The nanobody in this run covers a mostly β-strand surface of LSm3, a U6 snRNA-associated Sm-like protein, where exposed hydrophobic side chains lie among charged ones. All structures and binding effects described here are computed predictions, and none has been measured.

The target: MADEVDQQQTTNTVEEPLDLIRLSLDERIYVKMRNDRELRGRLHAYDQHLNMILGDVEETVTTIEIDEETYEEIYKSTKRNIPMLFVRGDGVVLVAPPLRVG

The starting nanobody: QVQLVESGGRLVQTGGSLRLSCAASGDTFSRRAMGWFRQAPGKEREFVAAILSDGGNTYYADSVAGRFTISRDNAKNTVALQMNSLKPEDTAIYYCAAMALDLSPNGENYWGQGTQVTVSS

The two are predicted to dock like this:
Amino acid sequence: MADEVDQQQTTNTVEEPLDLIRLSLDERIYVKMRNDRELRGRLHAYDQHLNMILGDVEETVTTIEIDEETYEEIYKSTKRNIPMLFVRGDGVVLVAPPLRVG
Amino acid sequence: QVQLVESGGRLVQTGGSLRLSCAASGDTFSRRAMGWFRQAPGKEREFVAAILSDGGNTYYADSVAGRFTISRDNAKNTVALQMNSLKPEDTAIYYCAAMALDLSPNGENYWGQGTQVTVSS
Repeated sequence: MADEVDQQQTTNTVEEPLDLIRLSLDERIYVKMRNDRELRGRLHAYDQHLNMILGDVEETVTTIEIDEETYEEIYKSTKRNIPMLFVRGDGVVLVAPPLRVG
Repeated sequence: QVQLVESGGRLVQTGGSLRLSCAASGDTFSRRAMGWFRQAPGKEREFVAAILSDGGNTYYADSVAGRFTISRDNAKNTVALQMNSLKPEDTAIYYCAAMALDLSPNGENYWGQGTQVTVSS
């Protein structure tokens, strides 16, 4: 009778993000930040406020431009590697396991 | 830029204690999160502990939680790692690290040269 589970308009709807983070300890984790920043890194440590210590981080910053002729959205990404990063929990939008490596 | 020099690594017996120290020189030490990492022969570098710039928040790998204590002295620009109840598995080169200041592009990571800790049975 509760069939609204399939309506996941946002990306990750896990209600207990600390459980997901705990399971990701010493594994790679995806972290979406404010300002269109995405982080993929190895989770070294975390606390109850979603502060995290990440290692071997791939940071991706995505900007969106509109093609003046086609009206299509053009996504441009800039990546950099950060060996060690402290992530403030107040900037975290969502956490997830990384997408599967194909 | 920041230079980091570790000291205090030596041979110690299982169950023993050891205190590592890391002296930092250069700018902005008091604003950086600092950490300890270690690397055993043939293994990847692994996180040990971290401490935020205010000294109030500390983080530990599960393998060392309850046995190791990280601390810092911002007046002396030092970070210490007190290691108790040492096990052979703690044998490694221990590196002090200064983390990026935040998500801004103006921060860089810095590493020390490492200090060897050997725990014998």

Numbering is sequential along each chain rather than by an antibody scheme, and changes are always to the nanobody.

Problem: Tyr59 in CDR2 lies against target Ala45, Tyr46 and Ile53 and hydrogen-bonds to target Asp47. In CDR3, Asp102 and Ser104 graze target Leu85 and Arg80, respectively. What is expected from Tyr59 to Val, Asp102 to Phe and Ser104 to Gln?

Solution: Binding is likely weaker than at the start. No reliable pose emerges, though losing the tyrosine's ring and hydroxyl is a plausible cost.

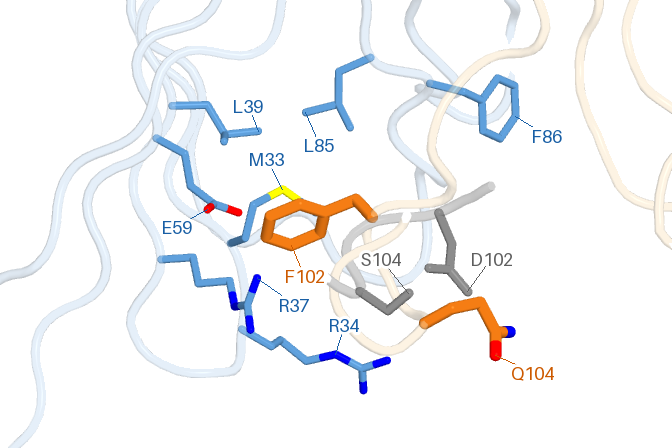
Asp102 to Phe and Ser104 to Gln near target Arg37, Leu85 and Phe86, with old side chains gray, new ones orange and target residues blue. These views use one predicted model apiece and draw its polar contacts as dashes; the description keeps to bonds found in a majority of the models.

Problem: Leu52 in CDR2 touches target Phe86, and Met99 in CDR3 touches target Ile53 and Met84. Do Leu52 to Asn and Met99 to Ile make a better binder?

Solution: Yes, the prediction improves, and both changes carry forward. Asn52 has no steady contact in this model, while Ile99 meets target Met84, Leu85 and Phe86. A compact, branched side chain may suit that hydrophobic strand, although the two changes cannot be separated.

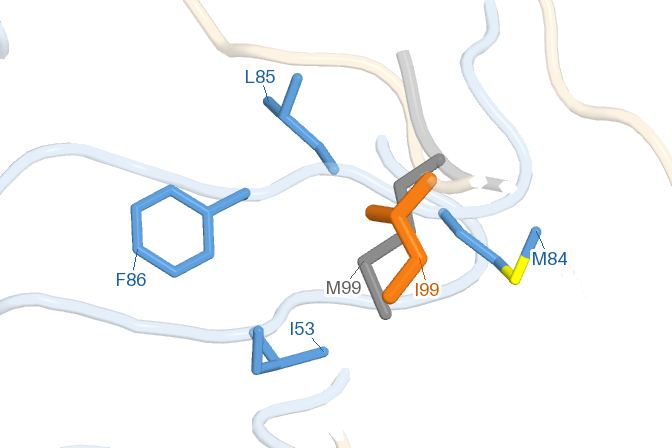
Met99 to Ile beside target Ile53, Met84, Leu85 and Phe86.

Problem: Ala33 in CDR1 touches target Phe86, Ala50 in CDR2 touches target Ile53, and Gly107 in CDR3 brushes target Arg80 and Ile82. Do Ala33 to Leu, Ala50 to Gly and Gly107 to Ala hurt?

Solution: Yes, predicted binding suffers. Leu33 adds target Ile53 and Ala107 rests on target Ile82, but Gly50 loses its contact. The missing methyl group, or crowding by the leucine, may outweigh the gains.

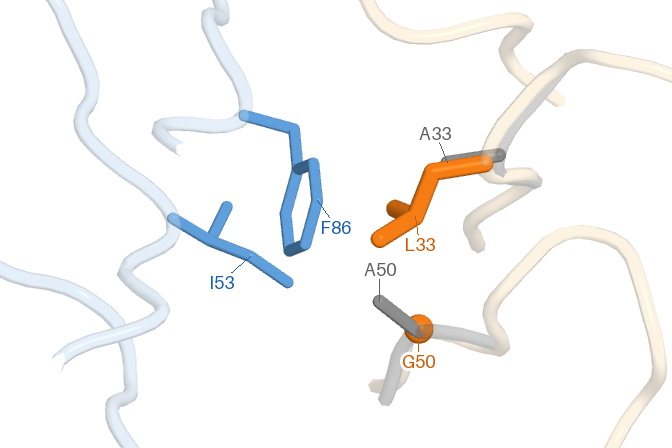
Ala33 to Leu and Ala50 to Gly near target Ile53 and Phe86.

Problem: Tyr59 still bonds to target Asp47, and Gly107 barely reaches the target. Asp102 now lies along target Leu85, Val87 and Arg88, hydrogen-bonding to target Arg37, Phe86 and Arg88. How should Tyr59 to His, Asp102 to Phe and Gly107 to Tyr fare?

Solution: Binding is likely much weaker, with no dependable pose. Disturbing two hydrogen-bonding sites at once may be too much.

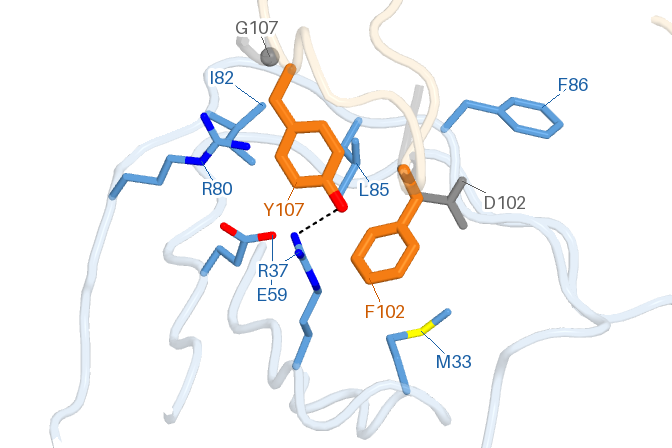
Asp102 to Phe and Gly107 to Tyr near target Arg37, Arg80, Ile82 and Leu85.

Problem: Ile99 and Asp102 line the strand around target Leu85, and Pro105's backbone bonds to target Arg80. Do Ile99 to Val, Asp102 to Tyr and Pro105 to Leu improve binding?

Solution: No, it is predicted to weaken. Val99 keeps the same partners, and Tyr102 reaches target Met33, Leu39 and Glu59. However, the bonds from position 102 to target Arg37 and Arg88 vanish and Leu105 lets go, perhaps because the loop shifts.

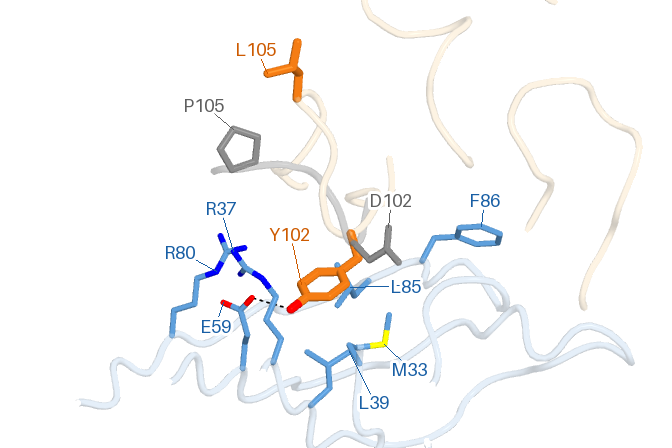
Asp102 to Tyr and Pro105 to Leu near target Met33, Arg37, Glu59 and Arg80.

Problem: In CDR3, Ala98 grazes target Met84, Asn109 bonds to that residue's backbone, and Asp102 holds its hydrogen bonds. Are Ala98 to Tyr, Asp102 to Ile and Asn109 to Met harmful?

Solution: Yes, predicted binding suffers badly, and no convincing pose forms. Neither isoleucine nor methionine can replace a polar side chain's hydrogen bonds, which may contribute.

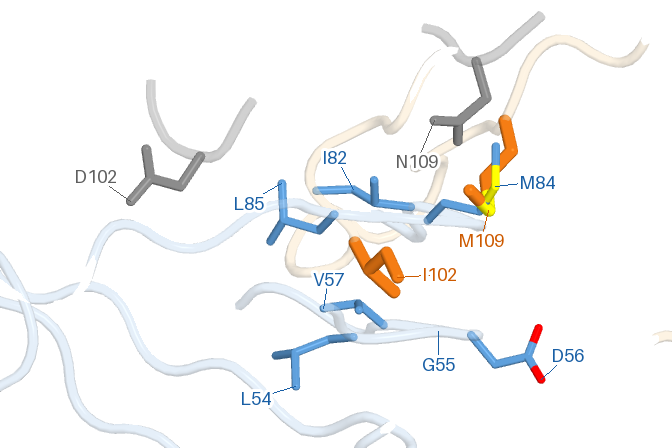
Asp102 to Ile and Asn109 to Met, laid onto the earlier design's pose, near target Ile82, Met84 and Leu85.

Problem: Asp54 in CDR2 has no lasting contact, and Leu103 in CDR3 skims target Arg37. What should Asp54 to Ser and Leu103 to Asp do?

Solution: Binding likely improves, making this the best design so far. Ser54 stays clear, and Asp103 only brushes target Arg88. The contacts explain little, though a negative charge may suit the nearby arginines.

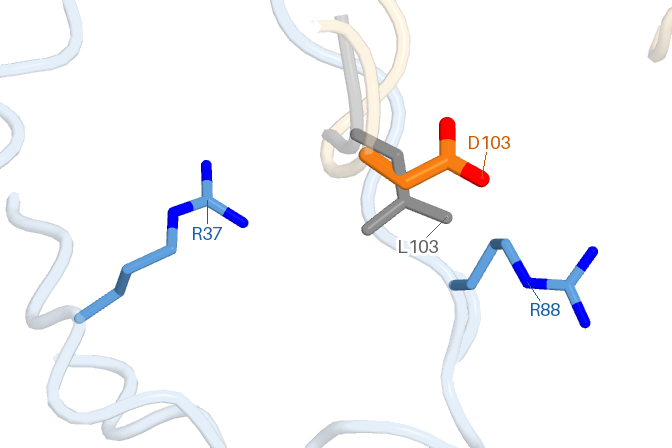
Leu103 to Asp near target Arg37 and Arg88.

Problem: Ala100 in CDR3 pairs backbone to backbone with target Phe86. Asn109 touches target Pro83 and bonds to target Met84. Do Ala100 to Leu and Asn109 to Tyr make a better binder?

Solution: No, a far worse one by prediction. Leu100 gains contacts, including a backbone bond to target Met84, but Tyr109 keeps only target Pro83. Losing the asparagine's hydrogen bond is a plausible cause.

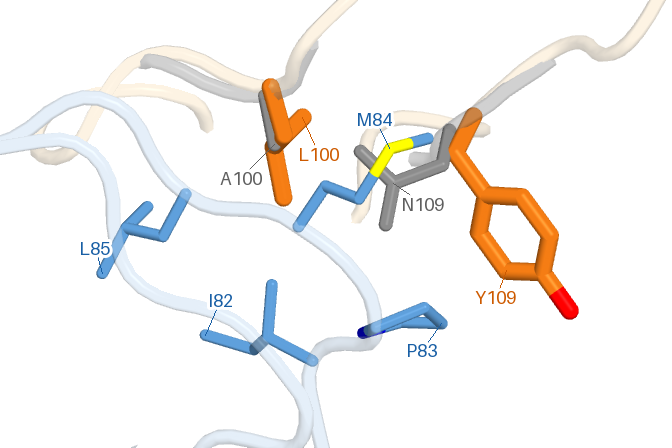
Ala100 to Leu and Asn109 to Tyr beside target Ile82, Pro83, Met84 and Leu85.

Problem: Leu101 in CDR3 rests on target Phe86, Asp102 bonds to the same strand, and Gly107 skims target Ile82. Do Leu101 to Ile, Asp102 to Ala and Gly107 to Pro hurt?

Solution: No, they look essentially neutral in the prediction and are not kept. Ile101 makes only light contact, and Ala102 retains just the hydrogen bond to target Phe86. Pro107 settles against target Arg80 and Ile82, possibly compensating.

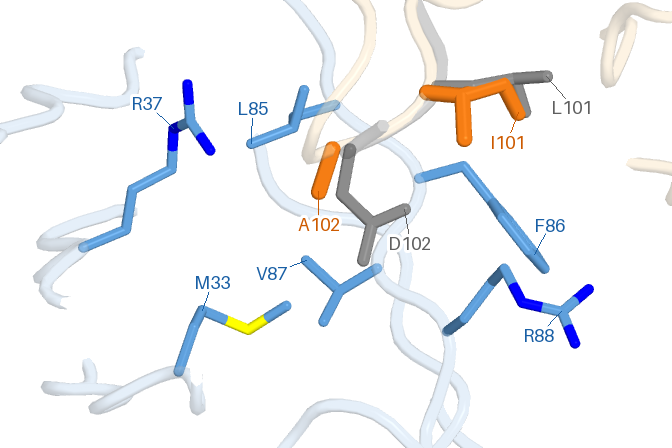
Asp102 to Ala and Leu101 to Ile near target Arg37, Leu85, Phe86 and Arg88.

Problem: Ala100 pairs with target Phe86, Gly107 skims target Ile82, and Glu108 in CDR3 has no steady partner. What is expected from Ala100 to Pro, Gly107 to Pro and Glu108 to Arg?

Solution: Binding is likely comparable, so the best design so far stands. Pro100 preserves the pairing and touches target Leu85, Pro107 meets target Arg80 and Ile82, and Arg108 stays free. Lost contacts at nanobody Phe47 and Asp102 may offset the gains.

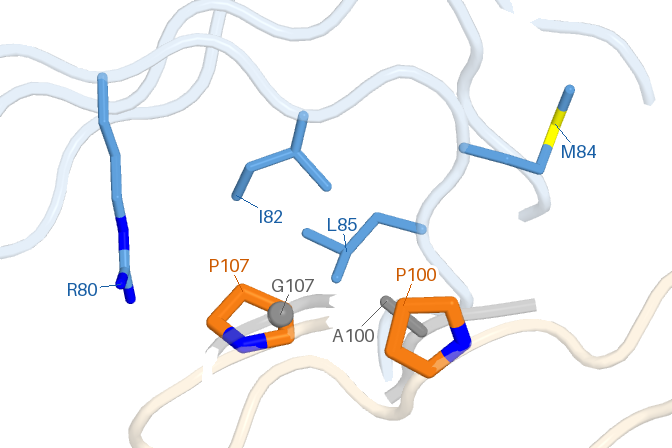
Ala100 to Pro and Gly107 to Pro beside target Arg80, Ile82, Met84 and Leu85.

Problem: Ile99 spans target Met84 to Phe86. Further along CDR3, Asn106 grazes target Arg80 and Tyr110 has no regular contact. Do Ile99 to Val, Asn106 to Tyr and Tyr110 to Lys help?

Solution: No, predicted binding is far weaker. Val99 keeps the same partners and the other two have none, so the contacts leave this drop unexplained.

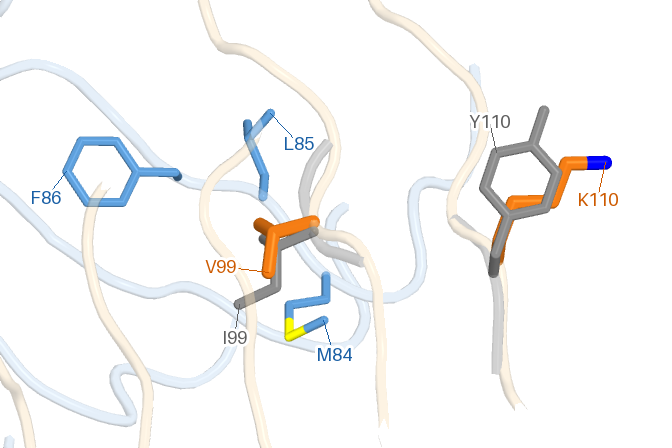
Ile99 to Val and Tyr110 to Lys, with target Met84, Leu85 and Phe86.

Problem: Asp102 bonds to target Arg37, Phe86 and Arg88, while Gly107 skims target Ile82. Do Asp102 to Ala and Gly107 to Pro hurt on their own?

Solution: No, they are predicted to be about neutral and are left behind. Ala102 keeps the backbone pairing, Pro107 again meets target Arg80 and Ile82, and nanobody Ser104 picks up a bond to target Arg37. The aspartate side chain seems dispensable in this setting.

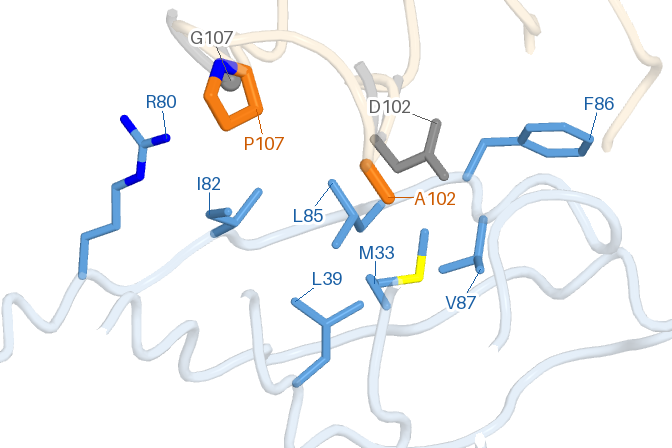
Asp102 to Ala and Gly107 to Pro near target Arg80, Ile82, Leu85 and Phe86.

Problem: Asn52 now touches target Phe86, and Asn109 bonds to the backbone of target Met84. How should Asn52 to Val and Asn109 to Met fare?

Solution: Binding is likely much weaker. Both keep their neighbours, but the hydrogen bond goes, and nanobody Ala33, Ala97 and Ile99 each lose contact with part of the strand. The asparagine at 109 may help seat the loop.

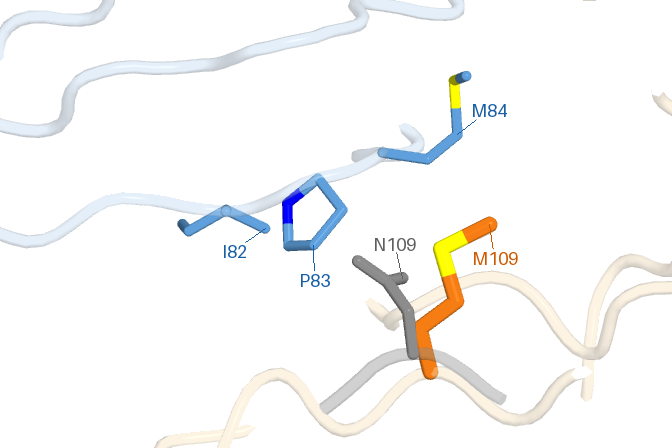
Asn109 to Met beside target Ile82, Pro83 and Met84.

Problem: Asn52 touches target Phe86, Ala97 in CDR3 touches target Met84, and Ile99 spans both. Do Asn52 to Gln, Ala97 to Ser and Ile99 to His make a better binder?

Solution: No, the model gives a far worse one. Gln52 keeps its contact, but Ser97 loosens, His99 misses target Leu85, and nanobody Ala100 loses its backbone pairing. Polar groups probably fit this hydrophobic patch poorly.

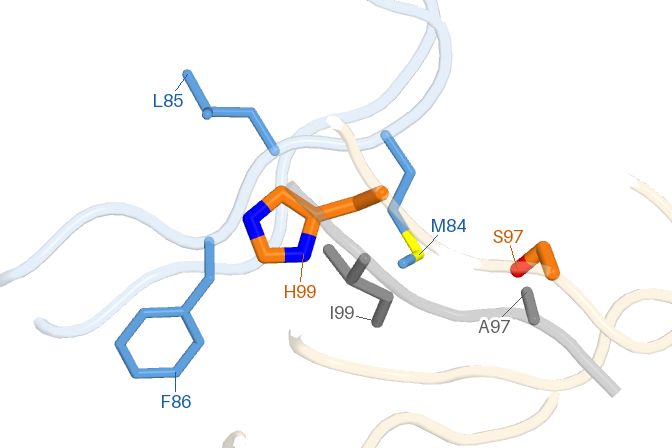
Ile99 to His and Ala97 to Ser beside target Met84, Leu85 and Phe86.

Problem: Asn52 and Ile99 both meet target Phe86. Do Asn52 to Leu and Ile99 to Phe hurt?

Solution: Yes, predicted binding suffers. Leu52 keeps that contact and Phe99 adds target Ile53, yet nanobody Asp102 leaves target Leu85. The larger ring may nudge the loop aside.

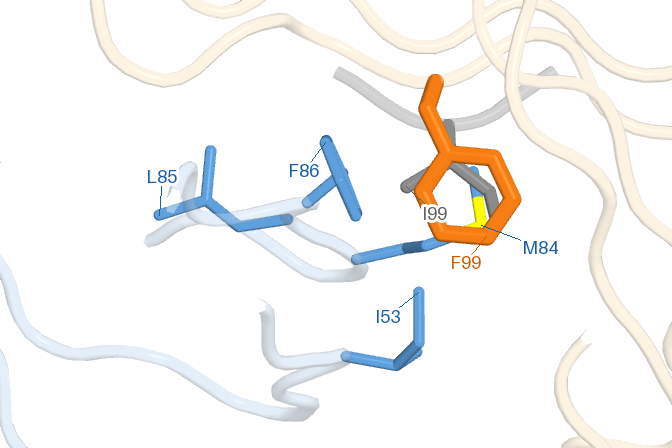
Ile99 to Phe beside target Ile53, Met84, Leu85 and Phe86.

Problem: Tyr59 bonds to target Asp47, while Ala97 and Asn109 both meet target Met84. What is expected from Tyr59 to Phe, Ala97 to Phe and Asn109 to Val?

Solution: Binding is likely much weaker. All three keep their neighbours, but the hydrogen bonds from positions 59 and 109 disappear, as does nanobody Ala100's pairing. Hydrophobic contact apparently cannot replace them.

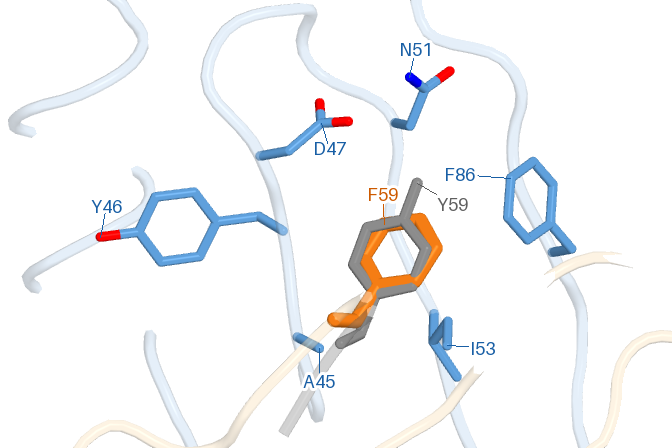
Tyr59 to Phe among target Ala45, Tyr46, Asp47, Ile53 and Phe86.

Problem: Arg31 in CDR1 and Ser53 in CDR2 have no steady partners, and Ala100 pairs with target Phe86. Do Arg31 to Glu, Ser53 to Asp and Ala100 to Pro make a better binder?

Solution: Yes, the prediction improves, and all three are kept. Glu31 and Asp53 remain out of contact, Pro100 holds the pairing, and nanobody Asp102 gains a salt bridge to target Arg37. Added negative charge or a stiffer loop may help, though proline here also appeared in a neutral design.

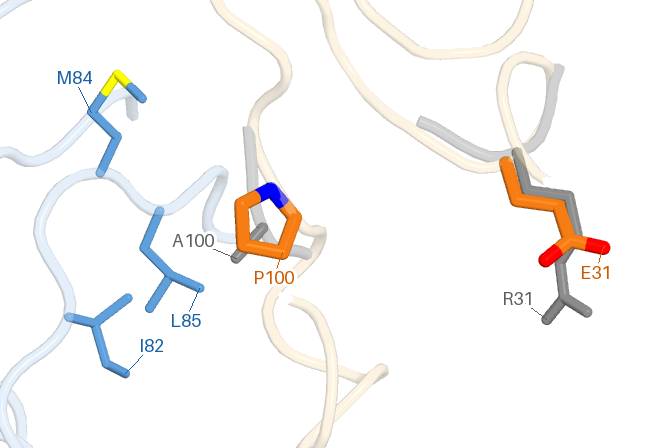
Ala100 to Pro and Arg31 to Glu, with target Ile82, Met84 and Leu85.

That last design is the best overall, predicted to bind far better than the start and with a confidently modelled interface. It carries Glu31, Asn52, Asp53, Ser54, Ile99, Pro100 and Asp103.

Its sequence: QVQLVESGGRLVQTGGSLRLSCAASGDTFSERAMGWFRQAPGKEREFVAAINDSGGNTYYADSVAGRFTISRDNAKNTVALQMNSLKPEDTAIYYCAAIPLDDSPNGENYWGQGTQVTVSS

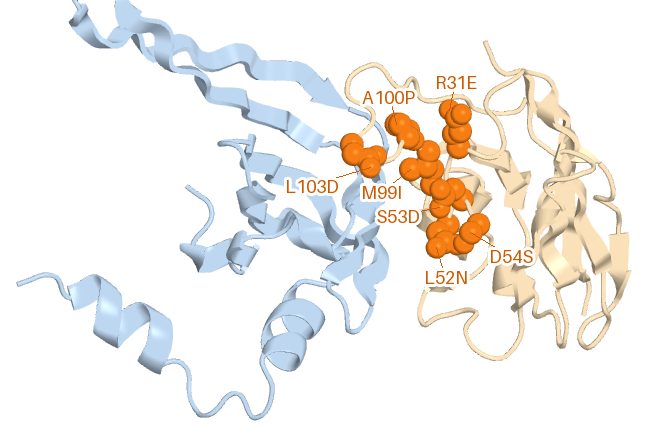
The whole final complex, with the target pale blue, the nanobody pale orange and side chains that differ from the start as orange spheres.

The predictions favor a binder whose CDR3 follows the target strand from Met84 to Phe86. On the nanobody, that means a medium, branched Ile99, backbone pairing through positions 100 and 102, and Asn109 bonding to the target backbone. Tyr59 supplies both a ring for the patch around target Ile53 and a hydroxyl for target Asp47. Nanobody alanines 33, 50 and 97 fit snugly, while framework Phe37, Phe47 and Trp111 add hydrophobic contact and Glu44 pairs with target Arg42.

The predictions also lean toward acidic residues near target Arg37 and Arg88, although alanine is tolerated at nanobody position 102 alongside Pro107. They disfavor bulky residues at 102 and replacements for Tyr59, Ile99 or Asn109, with the caution that each was tested together with other changes. Above all, they argue against trading the interface's hydrogen bonds for extra hydrophobic bulk.